Biochemist: The target is a ParB N-terminal domain-containing protein from Bacillota: MRKNKKFTFSVEEARWYGSNHKIEQWVHSFLTTIGNNRGFSDGLKLQKRYWLGPVLCDLNMFGRCCGPEDGLKYYEPLLNFEERVKKMQLSIRDGWEVPPLIVNHNKGKFELNDGNHRYEALRRLDIHMYWVIFWDSDNHLHTLKERIKR

The starting minibinder is: MKFRLNLTEAQYDKLIERLVKKNPDIKKKLGKRDFFKKVVKAAEKGDEKELRKLLKEAAKEPHKYGYFITWLLD

The predicted pose of the binder on its target:
Amino acid sequence: MRKNKKFTFSVEEARWYGSNHKIEQWVHSFLTTIGNNRGFSDGLKLQKRYWLGPVLCDLNMFGRCCGPEDGLKYYEPLLNFEERVKKMQLSIRDGWEVPPLIVNHNKGKFELNDGNHRYEALRRLDIHMYWVIFWDSDNHLHTLKERIKR
Amino acid sequence: MKFRLNLTEAQYDKLIERLVKKNPDIKKKLGKRDFFKKVVKAAEKGDEKELRKLLKEAAKEPHKYGYFITWLLD
């Protein structure tokens, strides 16, 4: 059994953690290091959460919640958003397999908590299926299984 | 990171009410950071003006503090 002393944050690694019922540990390690989203990591620890994934999913099941568009939960100025997305597009085109997206499920609704720039870069590259880690504050993720693998 | 959390004044009102009403449970859940200690102290005093100020500061740095705000809204 591998003990993860050094994370790679690859999809393969995340899938290993998912299969071993340890995906929450992987997520916190990601968010507090290369994910640079400690606030989200702290928020996840406020109560028990339930986890599913990484699973390969149709990205049309959800959308961004961060960007320059009106009405999004999180605002980011256009120039900053575009710079980050285009850099991500180049990295993906050049062969980098970006980490899974992290998505909240709440009573049939989704929120993309981490990976808004990766999501947009994938979409612009016409990649419609990607790896997603779902979390839910209630134990309702089993209701998604017929929606995900179809 | 230059993004911020968009909240309405009504959402701030709801957050403040929850912080004041449920302070003992929220105190256990908030971290030991100086910022959250200030939130807890303001909630213990029922200082709604200070709470609104602190919550608005947190909304400007969602990658550090903003998730606590959205958690409280749920």
């Amino acid at each position: 059994m591998r003990k993860n002393k050094k994370f790679t944050f690859s999809v393969e690694e995340a899938r290993w953690y998912g299969s071993n019922h340890k995906i929450e540990q992987w997520v916190h390690s990601f968010l507090t290091t290369i994910g640079n989203n400690r606030g989200f990591s702290d928020g996840l620890k406020l109560q028990k959460r339930y986890w599913l994934g990484p699973v390969l999913c149709d990205l049309n099941m959800f959308g961004r919640c961060c960007g320059p568009e009106d009405g999004l939960k999180y605002y980011e100025p256009l120039l900053n958003f575009e710079e980050r997305v285009k850099k991500m597009q180049l990295s993906i085109r050049d062969g980098w397999e970006v980490p899974p997206l992290i998505v909240n499920h709440n009573k049939g609704k989704f929120e993309l908590n981490d990976g808004n720039h990766r999501y947009e870069a994938l979409r612009r590259l016409d990649i419609h299926m990607y790896w997603v880690i779902f979390w839910d504050s209630d134990n309702h993720l089993h209701t998604l299984k017929e929606r995900i693998k179809r | 990171m230059k993004f911020r959390l968009n909240l309405t004044e009504a959402q701030y009102d709801k957050l403040i009410e929850r912080l004041v009403k449920k302070n003992p449970d929220i105190k256990k859940k908030l971290g030991k950071r100086d910022f959250f200690k200030k939130v807890v102290k303001a909630a213990e005093k029922g200082d709604e003006k200070e709470l609104r100020k602190l919550l608005k500061e947190a909304a400007k740095e969602p990658h550090k503090y903003g998730y606590f705000i959205t958690w409280l809204l749920d």

Structural biologist: All structures and binding effects here are computed by a model, not measured.

Biochemist: The first trial gives the binder aspartate in place of Asn6 and isoleucine in place of Pro62. What happens?

Structural biologist: The starting design has no reliable placement, so neither this loop position nor this helix 4 position has known contacts. The pair is predicted to be harmful, and placement stays uncertain.

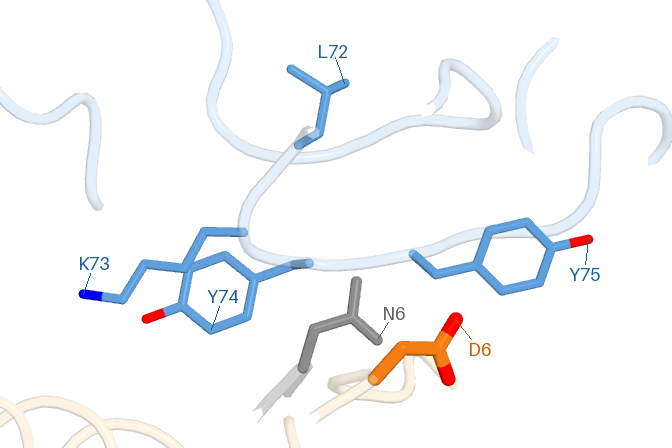
Aspartate in place of Asn6 near target Leu72 to Tyr75, with the old side chain gray, the new orange and the target's residues blue. Dashes in these pictures mark polar contacts in a single prediction; the text follows the consensus of the predictions, so the two can differ.

Biochemist: What about lysine in place of Phe3 and phenylalanine in place of His63?

Structural biologist: These loop and helix 4 residues also lack known partners. The substitutions are predicted to weaken binding, with no dependable structure to explain why.

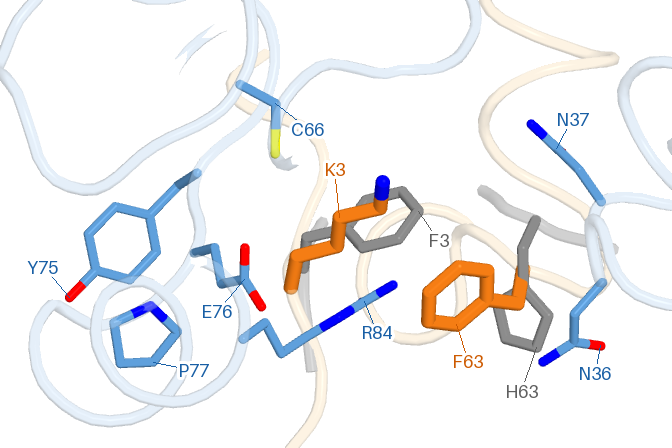
Lysine in place of Phe3 and phenylalanine in place of His63, with target Asn37, Tyr75 and Glu76.

Biochemist: And arginine in place of Lys29, with tyrosine in place of Arg33?

Structural biologist: Neither the helix 1 lysine nor the loop arginine has established contacts. This too is predicted to be harmful, and the docking remains unclear.

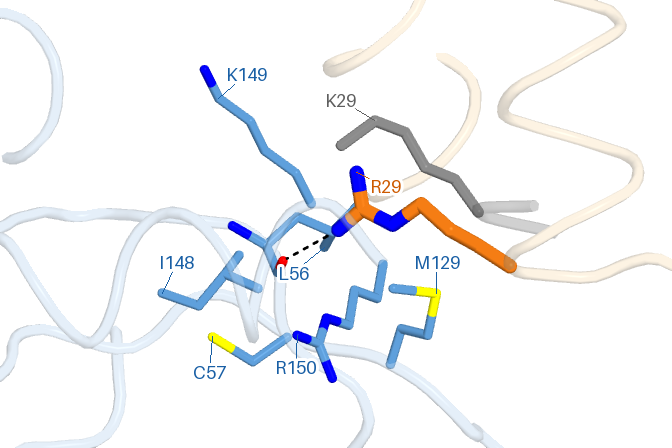
Arginine in place of Lys29 near target Leu56 and Ile148, with the old binder overlaid on the new pose.

Biochemist: Next come glutamine in place of Lys64 and isoleucine in place of Tyr67.

Structural biologist: Both sit in helix 4, without known partners. Together they are predicted to strengthen binding, and this becomes the parent sequence. A credible complex emerges: Gln64 forms a backbone hydrogen bond with target Gly39, and Ile67 rests against target Phe40 and Tyr74. A compact hydrophobic side chain plausibly suits those rings, though either substitution could be responsible.

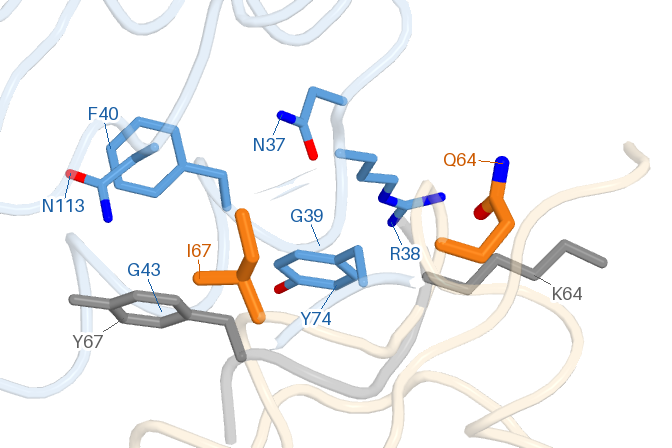
Isoleucine in place of Tyr67 and glutamine in place of Lys64, with target Gly39, Phe40 and Tyr74.

Biochemist: Suppose we have aspartate in place of Arg4, arginine in place of Gln64 and valine in place of Ile67?

Structural biologist: Arg4, in the N-terminal loop, lies against target Tyr75 and bonds to it through the backbone; the other two make the contacts just described. The trio is predicted to weaken binding greatly. Placement becomes unreliable, perhaps because several anchors change at once.

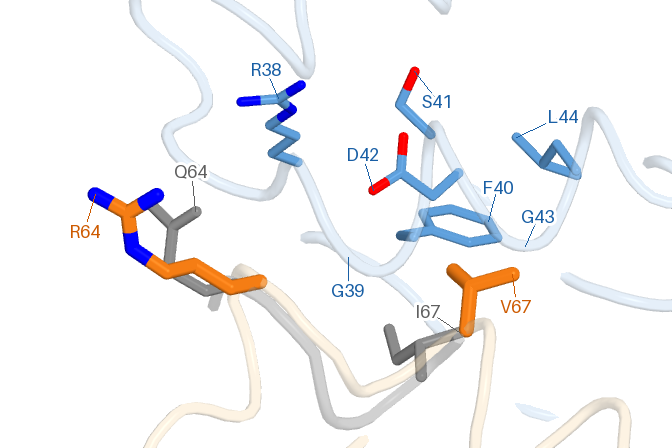
Valine in place of Ile67 and arginine in place of Gln64, overlaid on the earlier pose near target Gly39 and Phe40.

Biochemist: How about tyrosine in place of Phe3 and lysine in place of Ile67?

Structural biologist: Phe3 touches target Glu76, while Ile67 meets the aromatic pair. The change is predicted to be harmful. No clear pose survives; burying a charge against those rings may be costly.

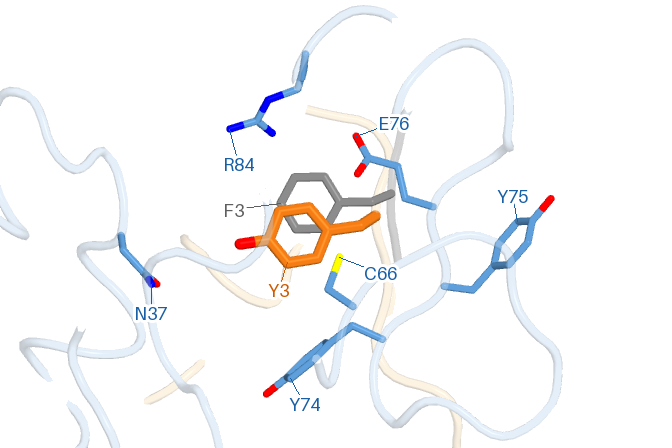
Tyrosine in place of Phe3, with target Tyr74, Tyr75 and Glu76.

Biochemist: Then aspartate in place of both Lys2 and Arg4?

Structural biologist: Lys2 grazes target Tyr75, Glu76, Pro77 and Asn80, and Arg4 holds Tyr75. These reversals are predicted to be very harmful. The docking turns uncertain, possibly because an acidic loop is repelled near target Glu76.

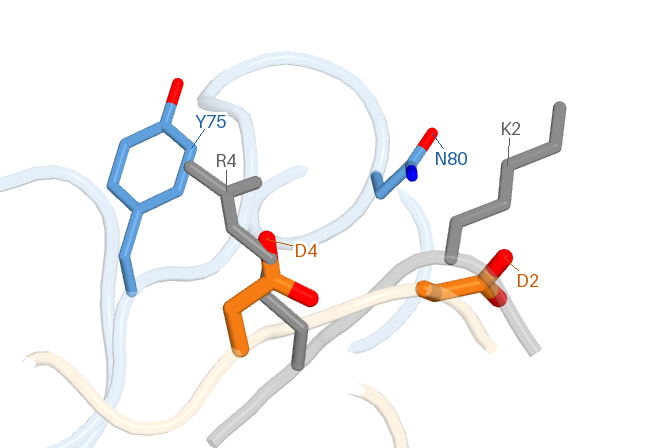
Aspartate in place of Lys2 and Arg4, with target Tyr75 and Asn80.

Biochemist: What of asparagine in place of both Gln64 and Phe68?

Structural biologist: Both make backbone hydrogen bonds to target Gly39, and Phe68 also covers target Gly43 and Leu46. Binding is predicted to weaken, with no trustworthy pose. Asparagine probably cannot replace the ring's nonpolar surface.

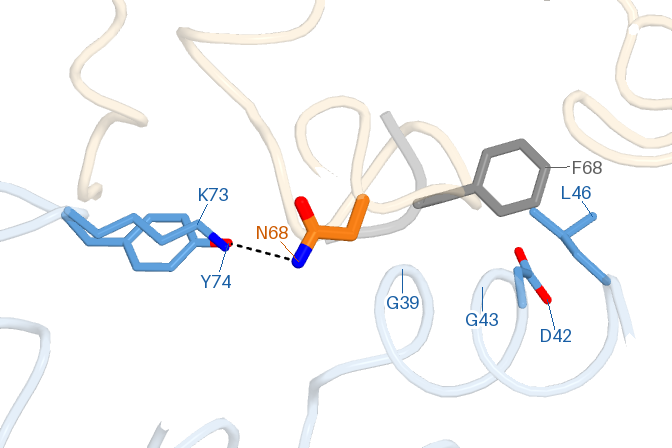
Asparagine in place of Phe68, with target Gly39, Gly43 and Leu46.

Biochemist: Now take lysine in place of Leu5, leucine in place of Ile26 and histidine in place of Arg33.

Structural biologist: Leu5 leans on target Lys73 and Tyr74, and Ile26, in helix 1, has no lasting target contact. Arg33 forms a salt bridge with target Asp42 while lying against the like-charged Arg38. The set is predicted to be very harmful. The complex becomes ill-defined, and losing the bridge may contribute.

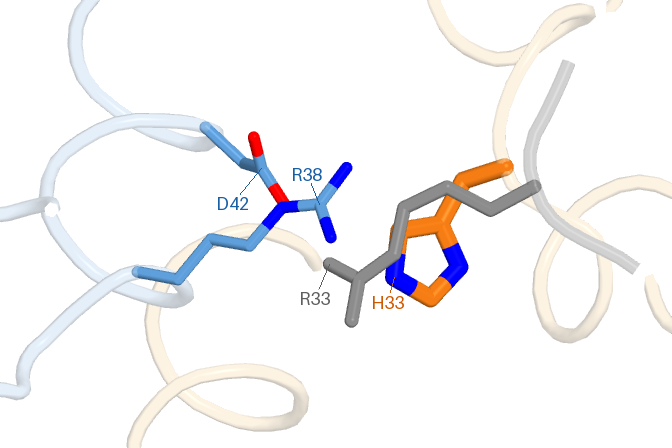
Histidine in place of Arg33, overlaid on the earlier pose beside target Arg38 and Asp42.

Biochemist: And lysine in place of Arg4, with aspartate in place of Thr70?

Structural biologist: Arg4 holds target Tyr75, and Thr70, in helix 4, touches target Lys73. The pair is predicted to strengthen binding greatly, giving a new parent sequence. Binder Asp70 forms a salt bridge with Lys73, despite nearby target Glu111, while Lys4 only brushes target Tyr74 and Tyr75.

The pose shifts: binder His63 and Gln64 gain hydrogen bonds to target Asn37 and Asn36, respectively, and Arg33 presses against Asp42. Binder Leu5 and Asn6 lose their hold on the target's Leu72–Lys73 stretch. The new charge pair is a plausible cause, but is not isolated.

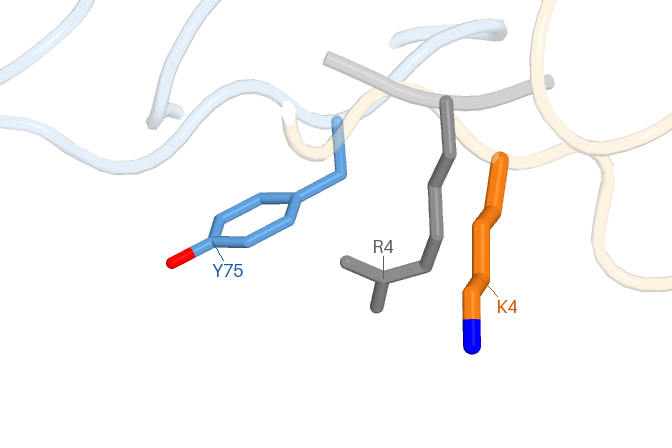
Lysine in place of Arg4, with target Tyr75.

Biochemist: What follows from lysine in place of Leu5, leucine in place of Ile26 and valine in place of Ala59?

Structural biologist: Leu5 touches target Tyr74; neither Ile26 nor Ala59, in helix 3, steadily contacts the target. A large weakening of binding is predicted. No reliable pose remains, and the contacts offer little explanation.

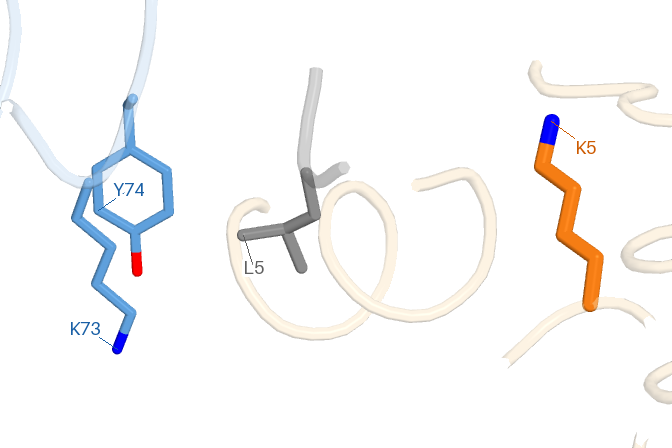
Lysine in place of Leu5, overlaid on the earlier pose near target Lys73 and Tyr74.

Biochemist: And lysine in place of Leu5, glycine in place of Asn6 and isoleucine in place of Leu30?

Structural biologist: Leu5 meets target Tyr74, Asn6 has no steady partner, and Leu30, in helix 1, contacts target Asp42 and Leu46. This combination is predicted to be helpful and becomes the parent sequence. Ile30 keeps those contacts, while Lys5 and Gly6 make no lasting ones. Binder Met1 reaches Tyr74, and Lys4 gains a salt bridge to the target's Asp70 and a backbone bond to its Lys73. Gln64 loses bonds to target Asn36 and Arg38.

A more flexible loop may allow this rearrangement. Since Lys5 is tolerated here, suspicion for its earlier setbacks falls on leucine at 26, present in both, though unproven.

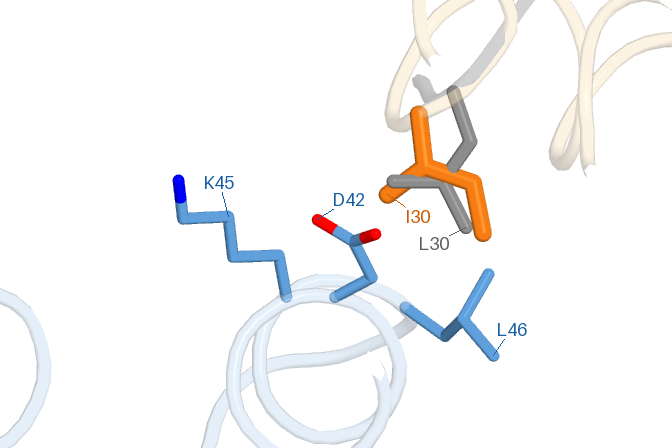
Isoleucine in place of Leu30, with target Asp42, Lys45 and Leu46.

Biochemist: How do lysine in place of Phe3 and threonine in place of Gln64 fare?

Structural biologist: Phe3 now lies against target Lys73 and Tyr74. Gln64 touches target Asn37 and Gly39 and bonds to the backbone of Gly39 and Phe40. The pair is predicted to be very harmful. Placement is lost, perhaps because lysine faces a like charge and threonine lacks glutamine's reach.

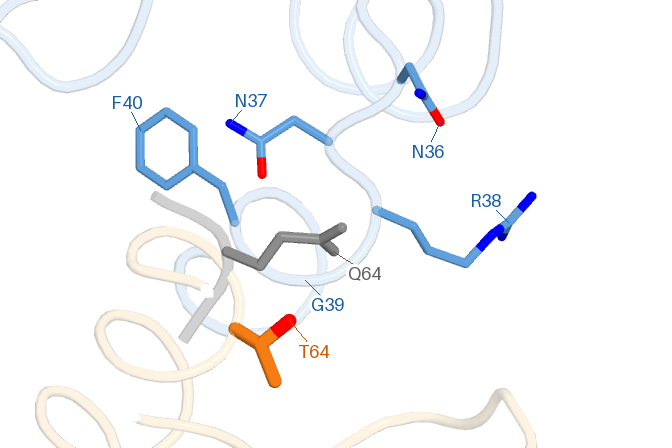
Threonine in place of Gln64, overlaid on the earlier pose near target Asn37, Gly39 and Phe40.

Biochemist: What about histidine in place of Phe3 and tyrosine in place of Ile67?

Structural biologist: Phe3 has those same partners, and Ile67 nestles against target Phe40, Gly43 and Trp135. Binding is predicted to weaken sharply, without a dependable pose. Tyrosine may crowd that hollow, and histidine is more polar than phenylalanine.

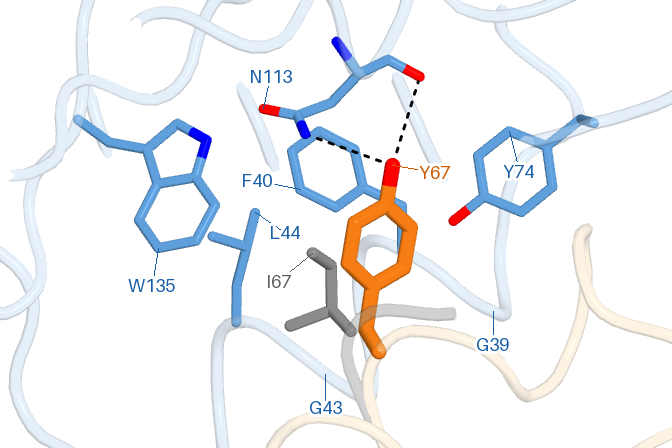
Tyrosine in place of Ile67, with target Phe40, Gly43 and Trp135.

Biochemist: Consider histidine in place of Arg33, tyrosine in place of His63 and serine in place of Asp70.

Structural biologist: Arg33 and Asp70 bridge to target Asp42 and Lys73, and His63's backbone bonds to target Asn37. The change is predicted to be very harmful. The binder docks differently: His33 has no steady partner, Tyr63 meets target Phe40, Tyr74 and Asn113, and Ser70 hydrogen-bonds to Asp42. These contacts apparently cannot replace both salt bridges.

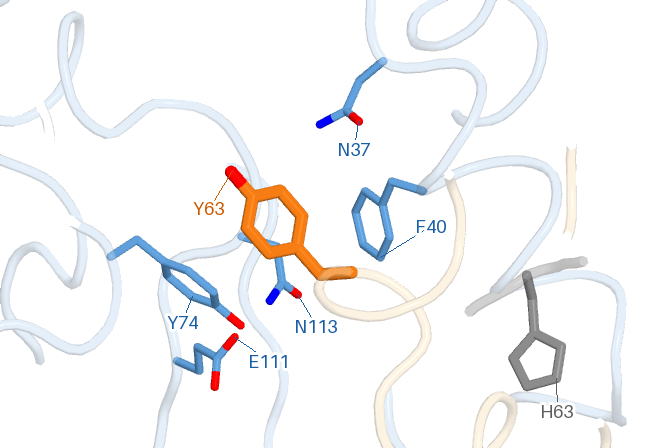
Tyrosine in place of His63 near target Phe40, Tyr74 and Asn113, with the old binder overlaid on the new pose.

Biochemist: And leucine in place of Phe3, tyrosine in place of Phe36 and phenylalanine in place of Tyr65?

Structural biologist: Phe3 covers target Lys73 and Tyr74, Phe36 in helix 2 touches target Asp42, and Tyr65 in helix 4 touches target Gly39. Though conservative, the substitutions are predicted to weaken binding greatly. The pose is unresolved, and the contacts single out no cause.

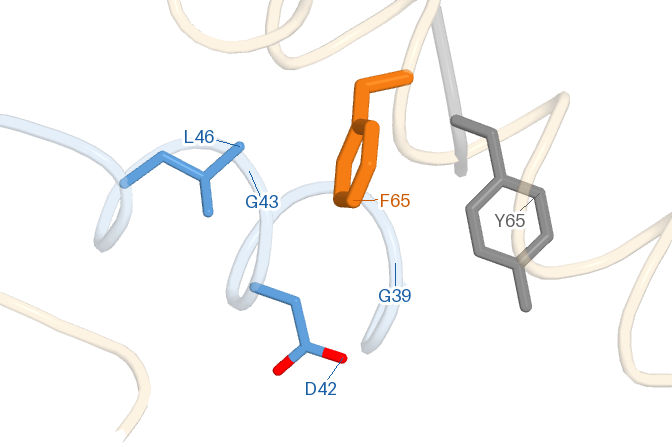
Phenylalanine in place of Tyr65, with target Gly39, Asp42 and Gly43.

Biochemist: What about tyrosine in place of Lys4, aspartate in place of Gln64 and leucine in place of Phe68?

Structural biologist: Lys4 engages target Asp70, Lys73 and Tyr75, Gln64 holds target Gly39 and Phe40, and Phe68 meets target Leu46. This set is predicted to be very harmful. In a different pose, Tyr4 lies against target Lys45, Gln47 and Lys48, Asp64 bonds to target Tyr74, and Leu68 has no stable contact. Losing the loop and helix anchors together probably explains it.

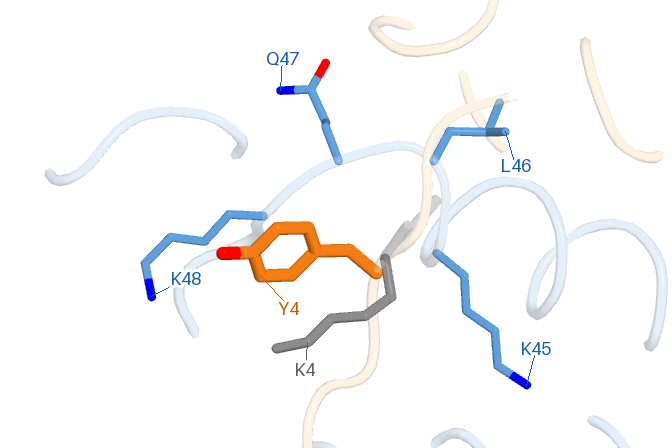
Tyrosine in place of Lys4 near target Lys45, Gln47 and Lys48, with the old binder overlaid on the new pose.

Biochemist: Which design is best overall?

Structural biologist: The one carrying Lys4, Lys5, Gly6, Ile30, Gln64, Ile67 and Asp70, predicted to bind far better than the start: MKFKKGLTEAQYDKLIERLVKKNPDIKKKIGKRDFFKKVVKAAEKGDEKELRKLLKEAAKEPHQYGIFIDWLLD

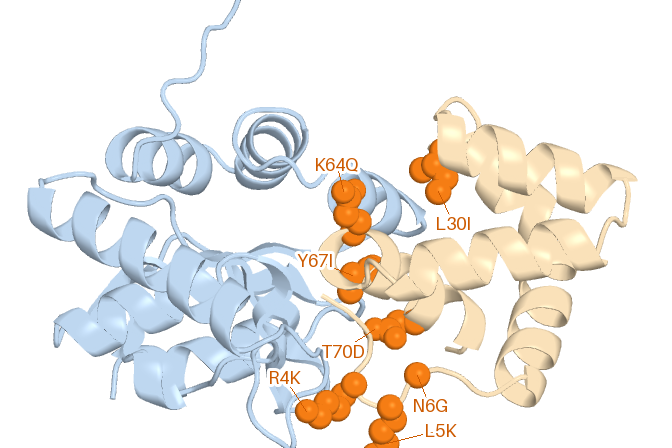
The final complex, with the target pale blue, the binder pale orange and side chains differing from the start as orange spheres.

Biochemist: What does this target want from a binder?

Structural biologist: The predictions favor binder helix 4 lying along the target helix around Gly39 to Leu46. That means glutamine at 64 for backbone hydrogen bonding, isoleucine at 67 against Phe40 and Trp135, and hydrophobic Ile30, Phe68 and Trp71 around Leu46. The binder's N-terminal loop pairs its backbone with target Lys73 and Tyr75, while Met1 and Phe3 cover Tyr74. Complementary charges complete the interface: binder Lys4 with target Asp70, binder Arg33 with target Asp42, and binder Asp70 with target Lys73.

The predictions disfavor acidic residues at binder positions 2 and 4, charge or bulk at 67, shorter side chains at 64, and replacing Phe3, Arg33 or Phe68. Every trial combines substitutions, so these individual preferences remain inferences.